Mutations in a nanobody designed against bacterial NADH-quinone oxidoreductase

Target, bacterial NADH-quinone oxidoreductase: MVVLQLSGEDLAEKVGAGVPDSLATVFEDPTEQISEQATNHVLWVKSSRVADVASFLKSDAGLDFNFLNSISAVDYINHFEVIYHLTSMNKQHTAIIKTRLDGREELSLPSVYHLWRGADFQEREIWDLMGISFTGHPNMKRIMLWEGFDGHPLRKDYL

Starting nanobody, numbered sequentially: DVQLVESGGGLVQAGGSLRLSCAASGFTFSDVASYWGRQAPGKGREWVSGIMWSRGKAYYASSVKGRFTISRDNAKNTLYLQMNNLKPEDTALYYCATNRPSEENPGDVEKYWGQGTQVTVSS

Predicted structure:
């Protein structure tokens, strides 16, 4: 089989069945979000359920996402998006998980440190620069900036 | 002994360019983050740019994005900051810093910084 992406519809169906009530349905343009999921294997997940979905994606035998490529965050001013790029080395497929955090204060997500140890510095990097904390991470300390630095310099409202 | 030595500062006219270097001795840049900071007279420290050394992912403060480029040279064990289109507001003491993982307490990092190199941008 050529290195193939799971269709966004197939991935959403599997995750919706395996982790009920985990998919996000709130988009500003529902047709654009549906198209995005279908073309790029993008799965929108409720922020509180990210770790459950991640665990399912890793442990399900047909999915077997055993490698975390990256975690990224984007500041859209009225909300943040956090993006996880995942690969199954054995199944030779990839997926993108996105979650949305509303507001600008006390932002948090459950850590995926225990699923992929490669998340360690990447979660710290995001907290340090963007101010999204990861609950359950064993050592949430600054890694790019110095101790006592005030704020998170990649935020769009950082002065 | 871990030492970081900055060089390449000086006086330059607005719109000009400088390239700063940070040479490391006593260790090899690896695995964790390194960054450039600056401090203007009478102001607090400002983070300018950083790089996750092993991944090569670079970040920039909004005040310098598009004008400054952080880079590395593994063979020379040197971190660089290319500064283009310099403005008087960029006048500051520029210093590099690096973090290394602690061998004794995994997850902790040891922080090292240099003495800095002065950049002065005339209008």
């Amino acid at each position: 089989m050529v290195v193939l992406q799971l269709s966004g519809e197939d991935l959403a169906e599997k995750v919706g069945a395996g982790v009920p009530d985990s998919l996000a349905t709130v988009f500003e343009d529902p047709t654009e979000q549906i198209s995005e999921q279908a073309t790029n294997h993008v799965l929108w997940v409720k922020s509180s359920r990210v770790a459950d979905v991640a665990s399912f994606l890793k442990s399900d035998a047909g999915l077997d996402f055993n490698f975390l490529n990256s975690i990224s965050a984007v500041d859209y001013i009225n909300h943040f998006e956090v993006i996880y790029h995942l690969t199954s080395m054995n199944k030779q497929h990839t997926a993108i998980i996105k979650t949305r955090l509303d507001g600008r204060e006390e932002l948090s997500l459950p850590s995926v440190y225990h699923l992929w140890r490669g998340a360690d510095f990447q979660e710290r990097e995001i907290w340090d620069l963007m101010g999204i904390s990861f609950t359950g991470h064993p050592n949430m300390k600054r890694i790019m900036l110095w101790e006592g630095f005030d704020g998170h310099p990649l935020r769009k409202d950082y002065l | 002994d871990v030492q970081l030595v900055e060089s390449g500062g000086g006086l330059v006219q607005a719109g000009g360019s400088l390239r700063l270097s940070c040479a490391a001795s006593g260790f090899t840049f690896s695995d964790v983050a390194s960054y450039w900071g600056r401090q203007a007279p009478g102001k607090g420290r400002e983070w300018v740019s950083g790089i996750m050394w092993s991944r090569g992912k670079a970040y920039y403060a909004s005040s310098v994005k598009g004008r400054f480029t952080i880079s590395r040279d593994n063979a020379k064990n040197t971190l660089y900051l290319q500064m283009n289109n310099l403005k008087p507001e960029d006048t500051a003491l520029y210093y590099c810093a690096t973090n290394r993982p602690s061998e004794e307490n995994p997850g902790d990092v040891e922080k090292y910084w240099g003495q800095g190199t002065q950049v002065t941008v005339s209008s």

All structures and binding effects described here were computed, not measured.

The first design carried binder mutations M52L and D108Q: predicted affinity was sharply down. In the starting baseline, Met52 in CDR2 lay against target Glu125 and Met144, and Asp108 in CDR3 formed a salt bridge with target Lys141. No reliable complex was obtained, possibly because glutamine lacked the charge or branched leucine fitted less well than flexible methionine.

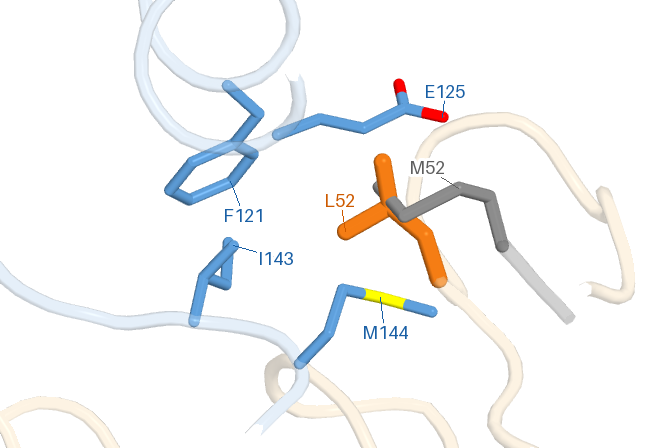
M52L near target Phe121, Glu125, Ile143 and Met144, with the old side chain gray, the new one orange and target residues blue. The close-ups each come from a single predicted structure, whose polar contacts are dashed; the text counts only contacts that most of the models share.

When R55T and N99L were made, the binder was predicted to bind far worse. Binder Arg55 had paired with target Glu125 and touched Gln122, while binder Asn99 had hydrogen-bonded to the target backbone at Ile143. The design could not be placed confidently, and neither new side chain could be expected to reproduce those polar bonds.

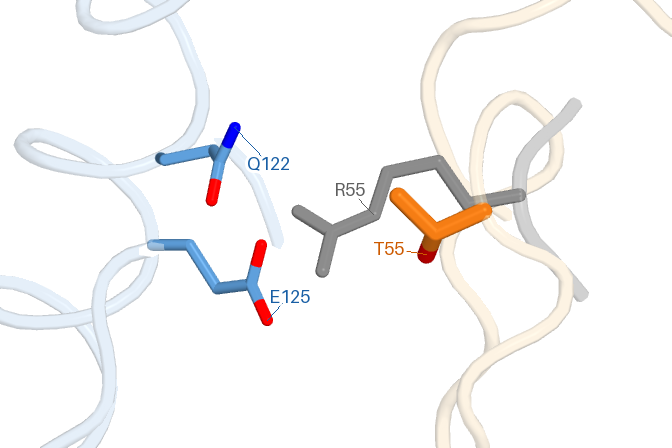
R55T overlaid on the baseline pose, with target Gln122 and Glu125.

Predicted binding under G50W and Y59N was severely impaired. In CDR2, Gly50 had grazed target Met144, and Tyr59 had hydrogen-bonded to target Glu125 while covering Leu129, Met144 and Leu154. The new contacts were uncertain, but tryptophan may have been too bulky, or asparagine too small and polar for that hydrophobic patch.

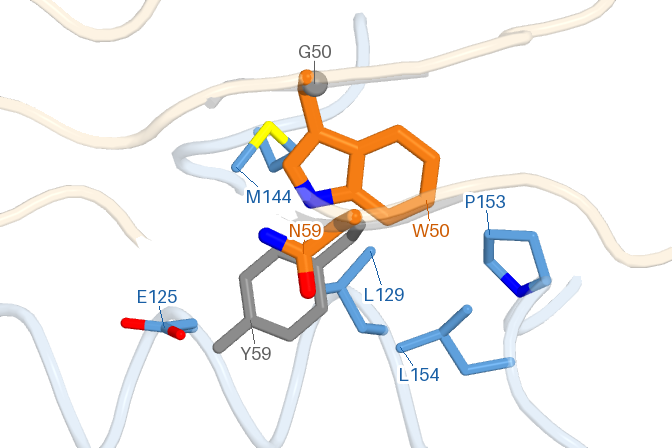
G50W and Y59N overlaid on the baseline pose, with target Glu125, Leu129, Met144 and Leu154.

As for A33V and G50I, modelled binding became much worse. Binder Ala33, in CDR1, had rested on target Met144, with binder Gly50 close by. No dependable pose emerged; the branched replacements may have crowded the methionine.

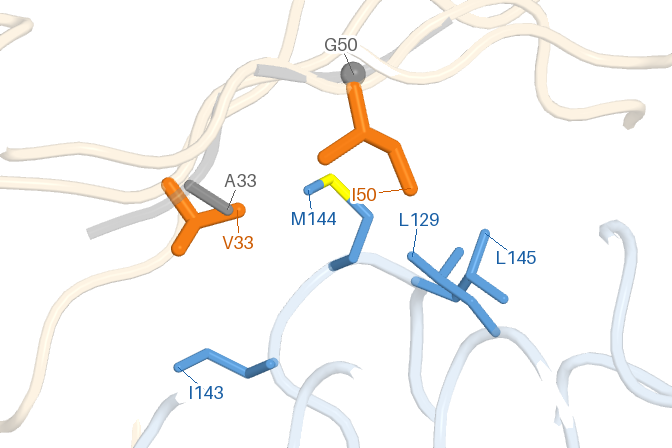
A33V and G50I overlaid on the baseline pose, with target Leu129, Ile143, Met144 and Leu145.

Y59L with G107A seemed to hurt predicted binding badly, leaving no convincing complex. Leucine lacked the hydroxyl that binder Tyr59 had offered target Glu125. Gly107 in CDR3 had bonded to target Arg124 and Asn139 through its backbone, so any harm from alanine was harder to explain.

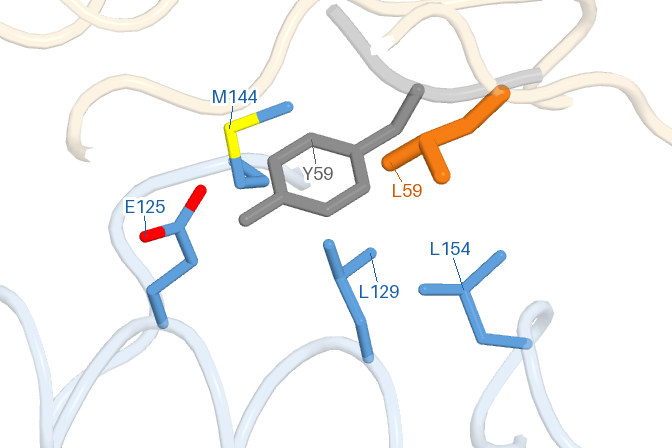
Y59L with target Glu125, Leu129, Met144 and Leu154.

The next design carried S54I and V109I: predicted affinity was up. Binder position 54 made no steady contact before or after, while Ile109 kept valine's glancing contacts with target Arg124 and Arg142 and also brushed Ile143. Elsewhere, binder Trp53 settled against target Phe121 and Ile143, and binder Asn99 gained a hydrogen bond to the backbone of target Met144. Binder Tyr59 lost contact with that methionine, and binder Gly107 lost its bond to target Asn139. The benefit may thus have come indirectly, from repositioned loops. Both mutations entered the baseline.

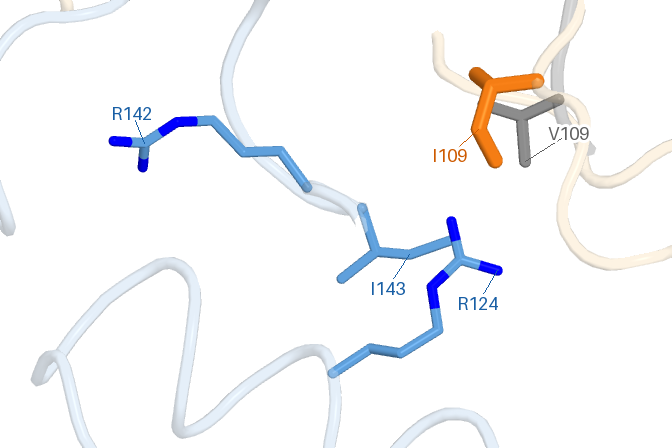
V109I with target Arg124, Arg142 and Ile143.

With M52L and G107Q, the binder was expected to bind far worse. Binder Met52 had spanned target Glu125, Ile143 and Met144, and the backbone of binder Gly107 had bonded to target Arg124. No reliable pose remained, perhaps because leucine lacked methionine's reach or glutamine disturbed CDR3.

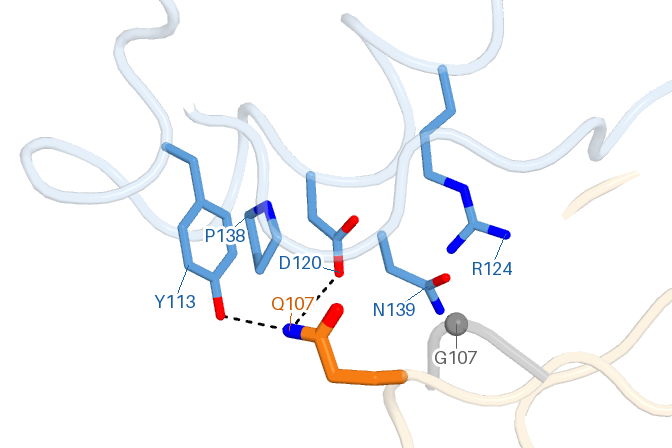
G107Q with target Asp120, Arg124 and Asn139.

Computed binding under Y59V and P101I was greatly impaired, and the binder's placement was unclear. Valine could not supply binder Tyr59's hydrogen bond to target Glu125 and probably fell short of Leu129 and Leu154. Replacing binder Pro101, which had leaned on target Phe121, may also have loosened CDR3.

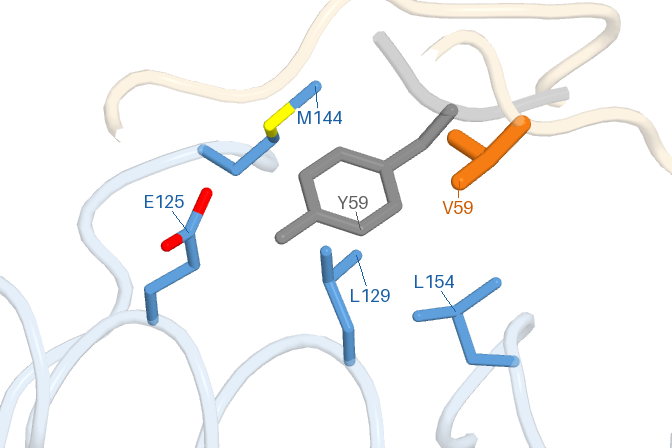
Y59V with target Glu125, Leu129, Met144 and Leu154.

In the case of I51L and G107L, predicted binding became far weaker. Binder Ile51 had only skimmed target Met144, and binder Gly107 had held target Arg124 through its backbone. Without a trustworthy complex, altered CDR2 packing and excess bulk in CDR3 both remained possible causes.

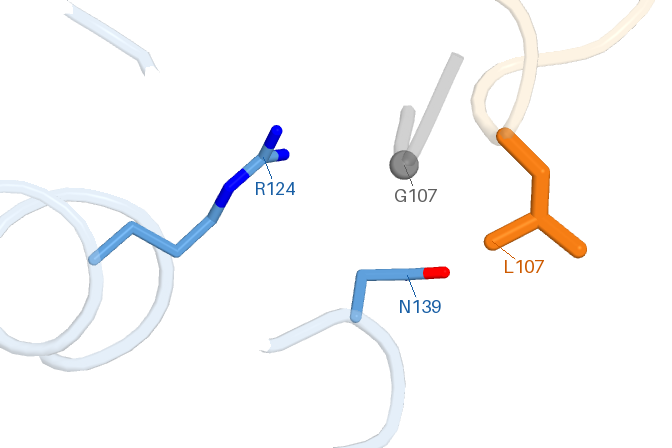
G107L overlaid on the baseline pose, with target Arg124 and Asn139.

G50E with W53R appeared to damage modelled binding severely, and gave no settled pose. Binder Gly50 had bordered target Met144, and binder Trp53 had covered target Phe121 and Ile143. Both mutations introduced charge beside hydrophobic surface, where shedding water would probably have been costly.

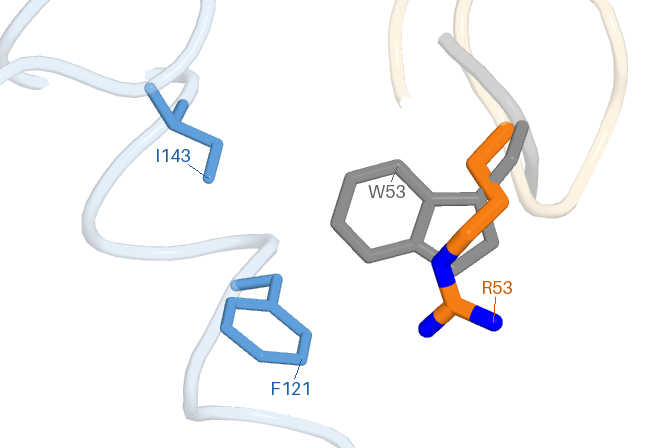
W53R overlaid on the baseline pose, with target Phe121 and Ile143.

Another design combined Y35R and G107L: predicted affinity was steeply down. Tyr35 in CDR1 had nestled against target Met144 and Trp146, a surface likely to suit an aromatic ring better than a charge. No confident model resulted, and because G107L had already appeared in a much weaker design, the arginine could not be singled out.

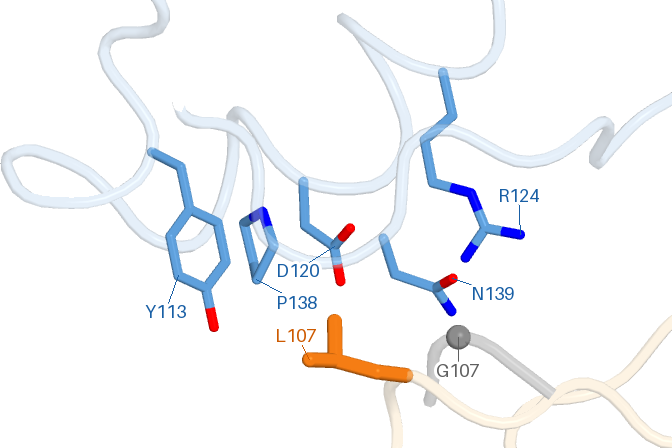
G107L with target Asp120, Arg124 and Asn139.

When G107S and K111R were made, the binder was predicted to bind better. Binder Ser107 kept the backbone bond to target Arg124, regained the one to Asn139 and also rested against that asparagine. Binder Lys111 had hardly reached target Trp146 and Glu147, whereas arginine formed a salt bridge with Glu147 and hydrogen-bonded to the target backbone at Arg142 and Leu145, plausibly through its broad guanidinium group. Binder Val32 gained contact with target Ile143, although binder Trp53 left target Phe121 and Ile143, and binder Asn99 lost a bond to the backbone of target Leu145. Both mutations joined the baseline, their separate contributions unresolved.

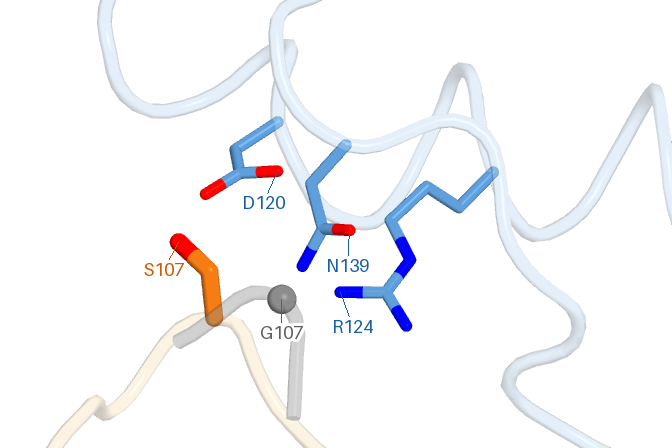
G107S with target Asp120, Arg124 and Asn139.

Predicted binding under Y59F and S107E was strongly impaired. Binder Phe59 retained the ring's packing and added target Met144, but lost the hydrogen bond to Glu125. Binder Glu107 still engaged target Asn139 but no longer bonded to Arg124, and the salt bridge from binder Arg111 to target Glu147 disappeared. Hydrophobic packing apparently could not make up for these polar losses.

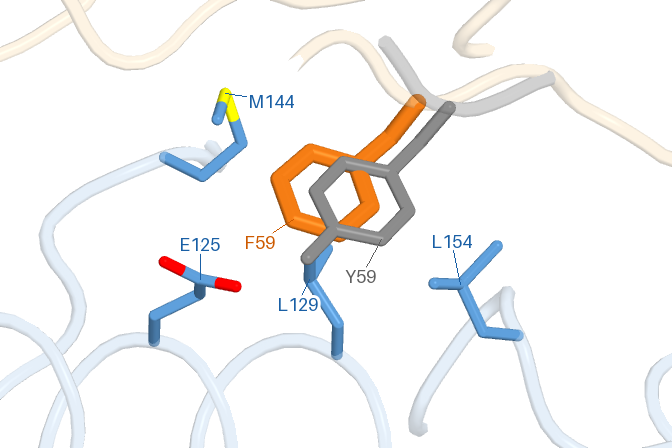
Y59F with target Glu125, Leu129, Met144 and Leu154.

As for V32L and I109V, computed binding got worse. Binder Leu32 met target Phe121 and Ile143 as valine had, and binder Val109 still touched target Ile143. The unchanged contacts did not explain the decline.

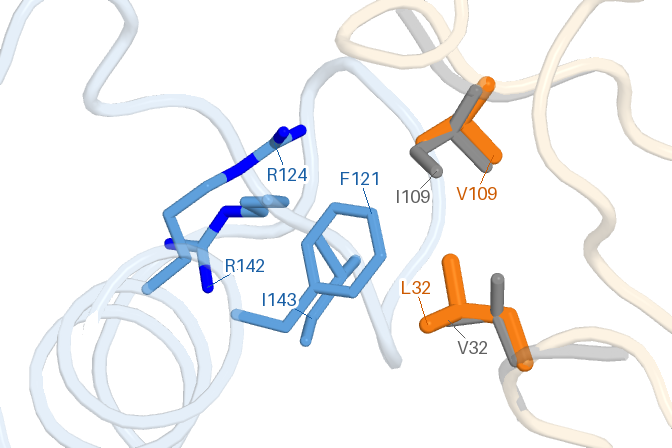
V32L and I109V with target Phe121, Arg124, Arg142 and Ile143.

N99M with R111L seemed to weaken predicted binding drastically. Binder Asn99 and Arg111 had together hydrogen-bonded along the target backbone from Arg142 to Leu145, with the arginine also pairing with target Glu147. The hydrophobic replacements presumably left these groups without partners, and no credible complex was found.

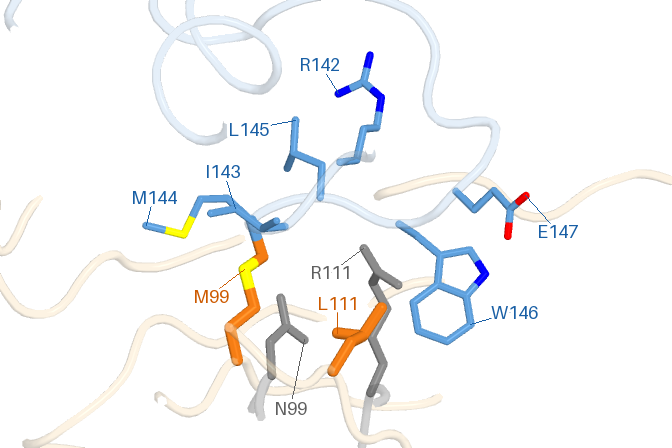
N99M and R111L with target Arg142 through Glu147.

V32K was then paired with I109V: predicted affinity was far down. Binder Val32 had contacted target Phe121 and Ile143, and binder Ile109 had shared the latter. Unlike the V32L design, which also carried I109V, this one had no reliable pose, suggesting that lysine suited the hydrophobic patch less well than leucine.

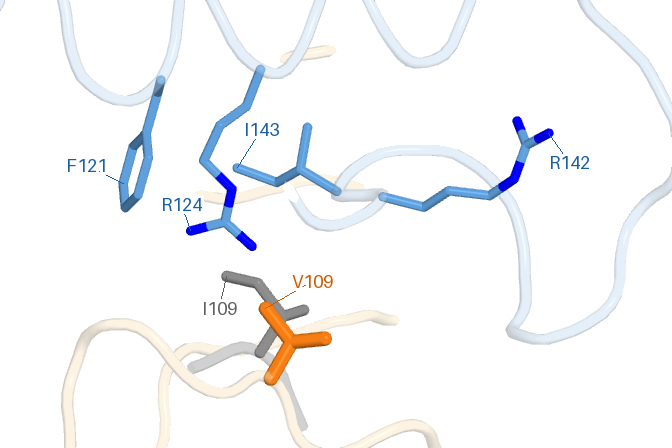
I109V with target Phe121, Arg124, Arg142 and Ile143.

The best design overall carried S54I, G107S, V109I and K111R and was predicted to bind far better than the starting nanobody. Its interface, in which binder Ile54 lay against target Phe121, was modelled with moderate confidence.

Final sequence: DVQLVESGGGLVQAGGSLRLSCAASGFTFSDVASYWGRQAPGKGREWVSGIMWIRGKAYYASSVKGRFTISRDNAKNTLYLQMNNLKPEDTALYYCATNRPSEENPSDIERYWGQGTQVTVSS

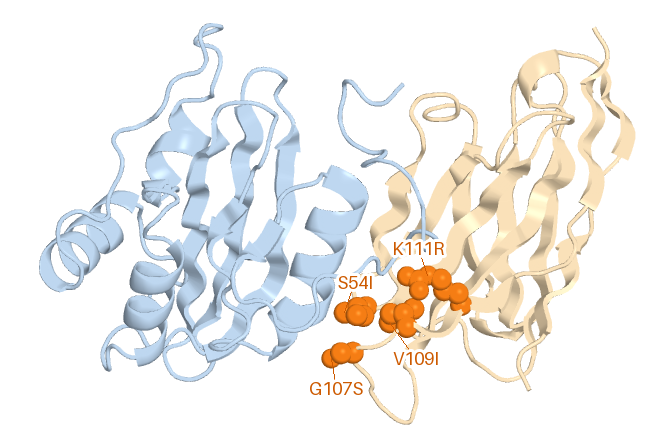
The final complex, with the target pale blue, the binder pale orange and side chains that differ from the start as orange spheres.

The predictions favored a binder that enclosed the target's hydrophobic loop from Ile143 to Trp146 while hydrogen-bonding to its backbone. On the binder, this meant aliphatic Val32 and Ile109, flexible Met52, aromatic Tyr35, small residues at 33 and 50, and polar Asn99 and Arg111. Framework Arg45 and Trp47, never mutated, also contacted this loop. Around it, binder Tyr59 offered a hydroxyl to target Glu125, small Ser107 fitted beside target Arg124 and Asn139, and binder Arg55, Asp108 and Arg111 complemented the charges of target Glu125, Lys141 and Glu147, respectively. The predictions disfavored added bulk near target Met144, new charges against hydrophobic surface, large side chains at binder position 107 and removal of polar partners. Because mutations came in pairs, these preferences for individual positions remained inferences.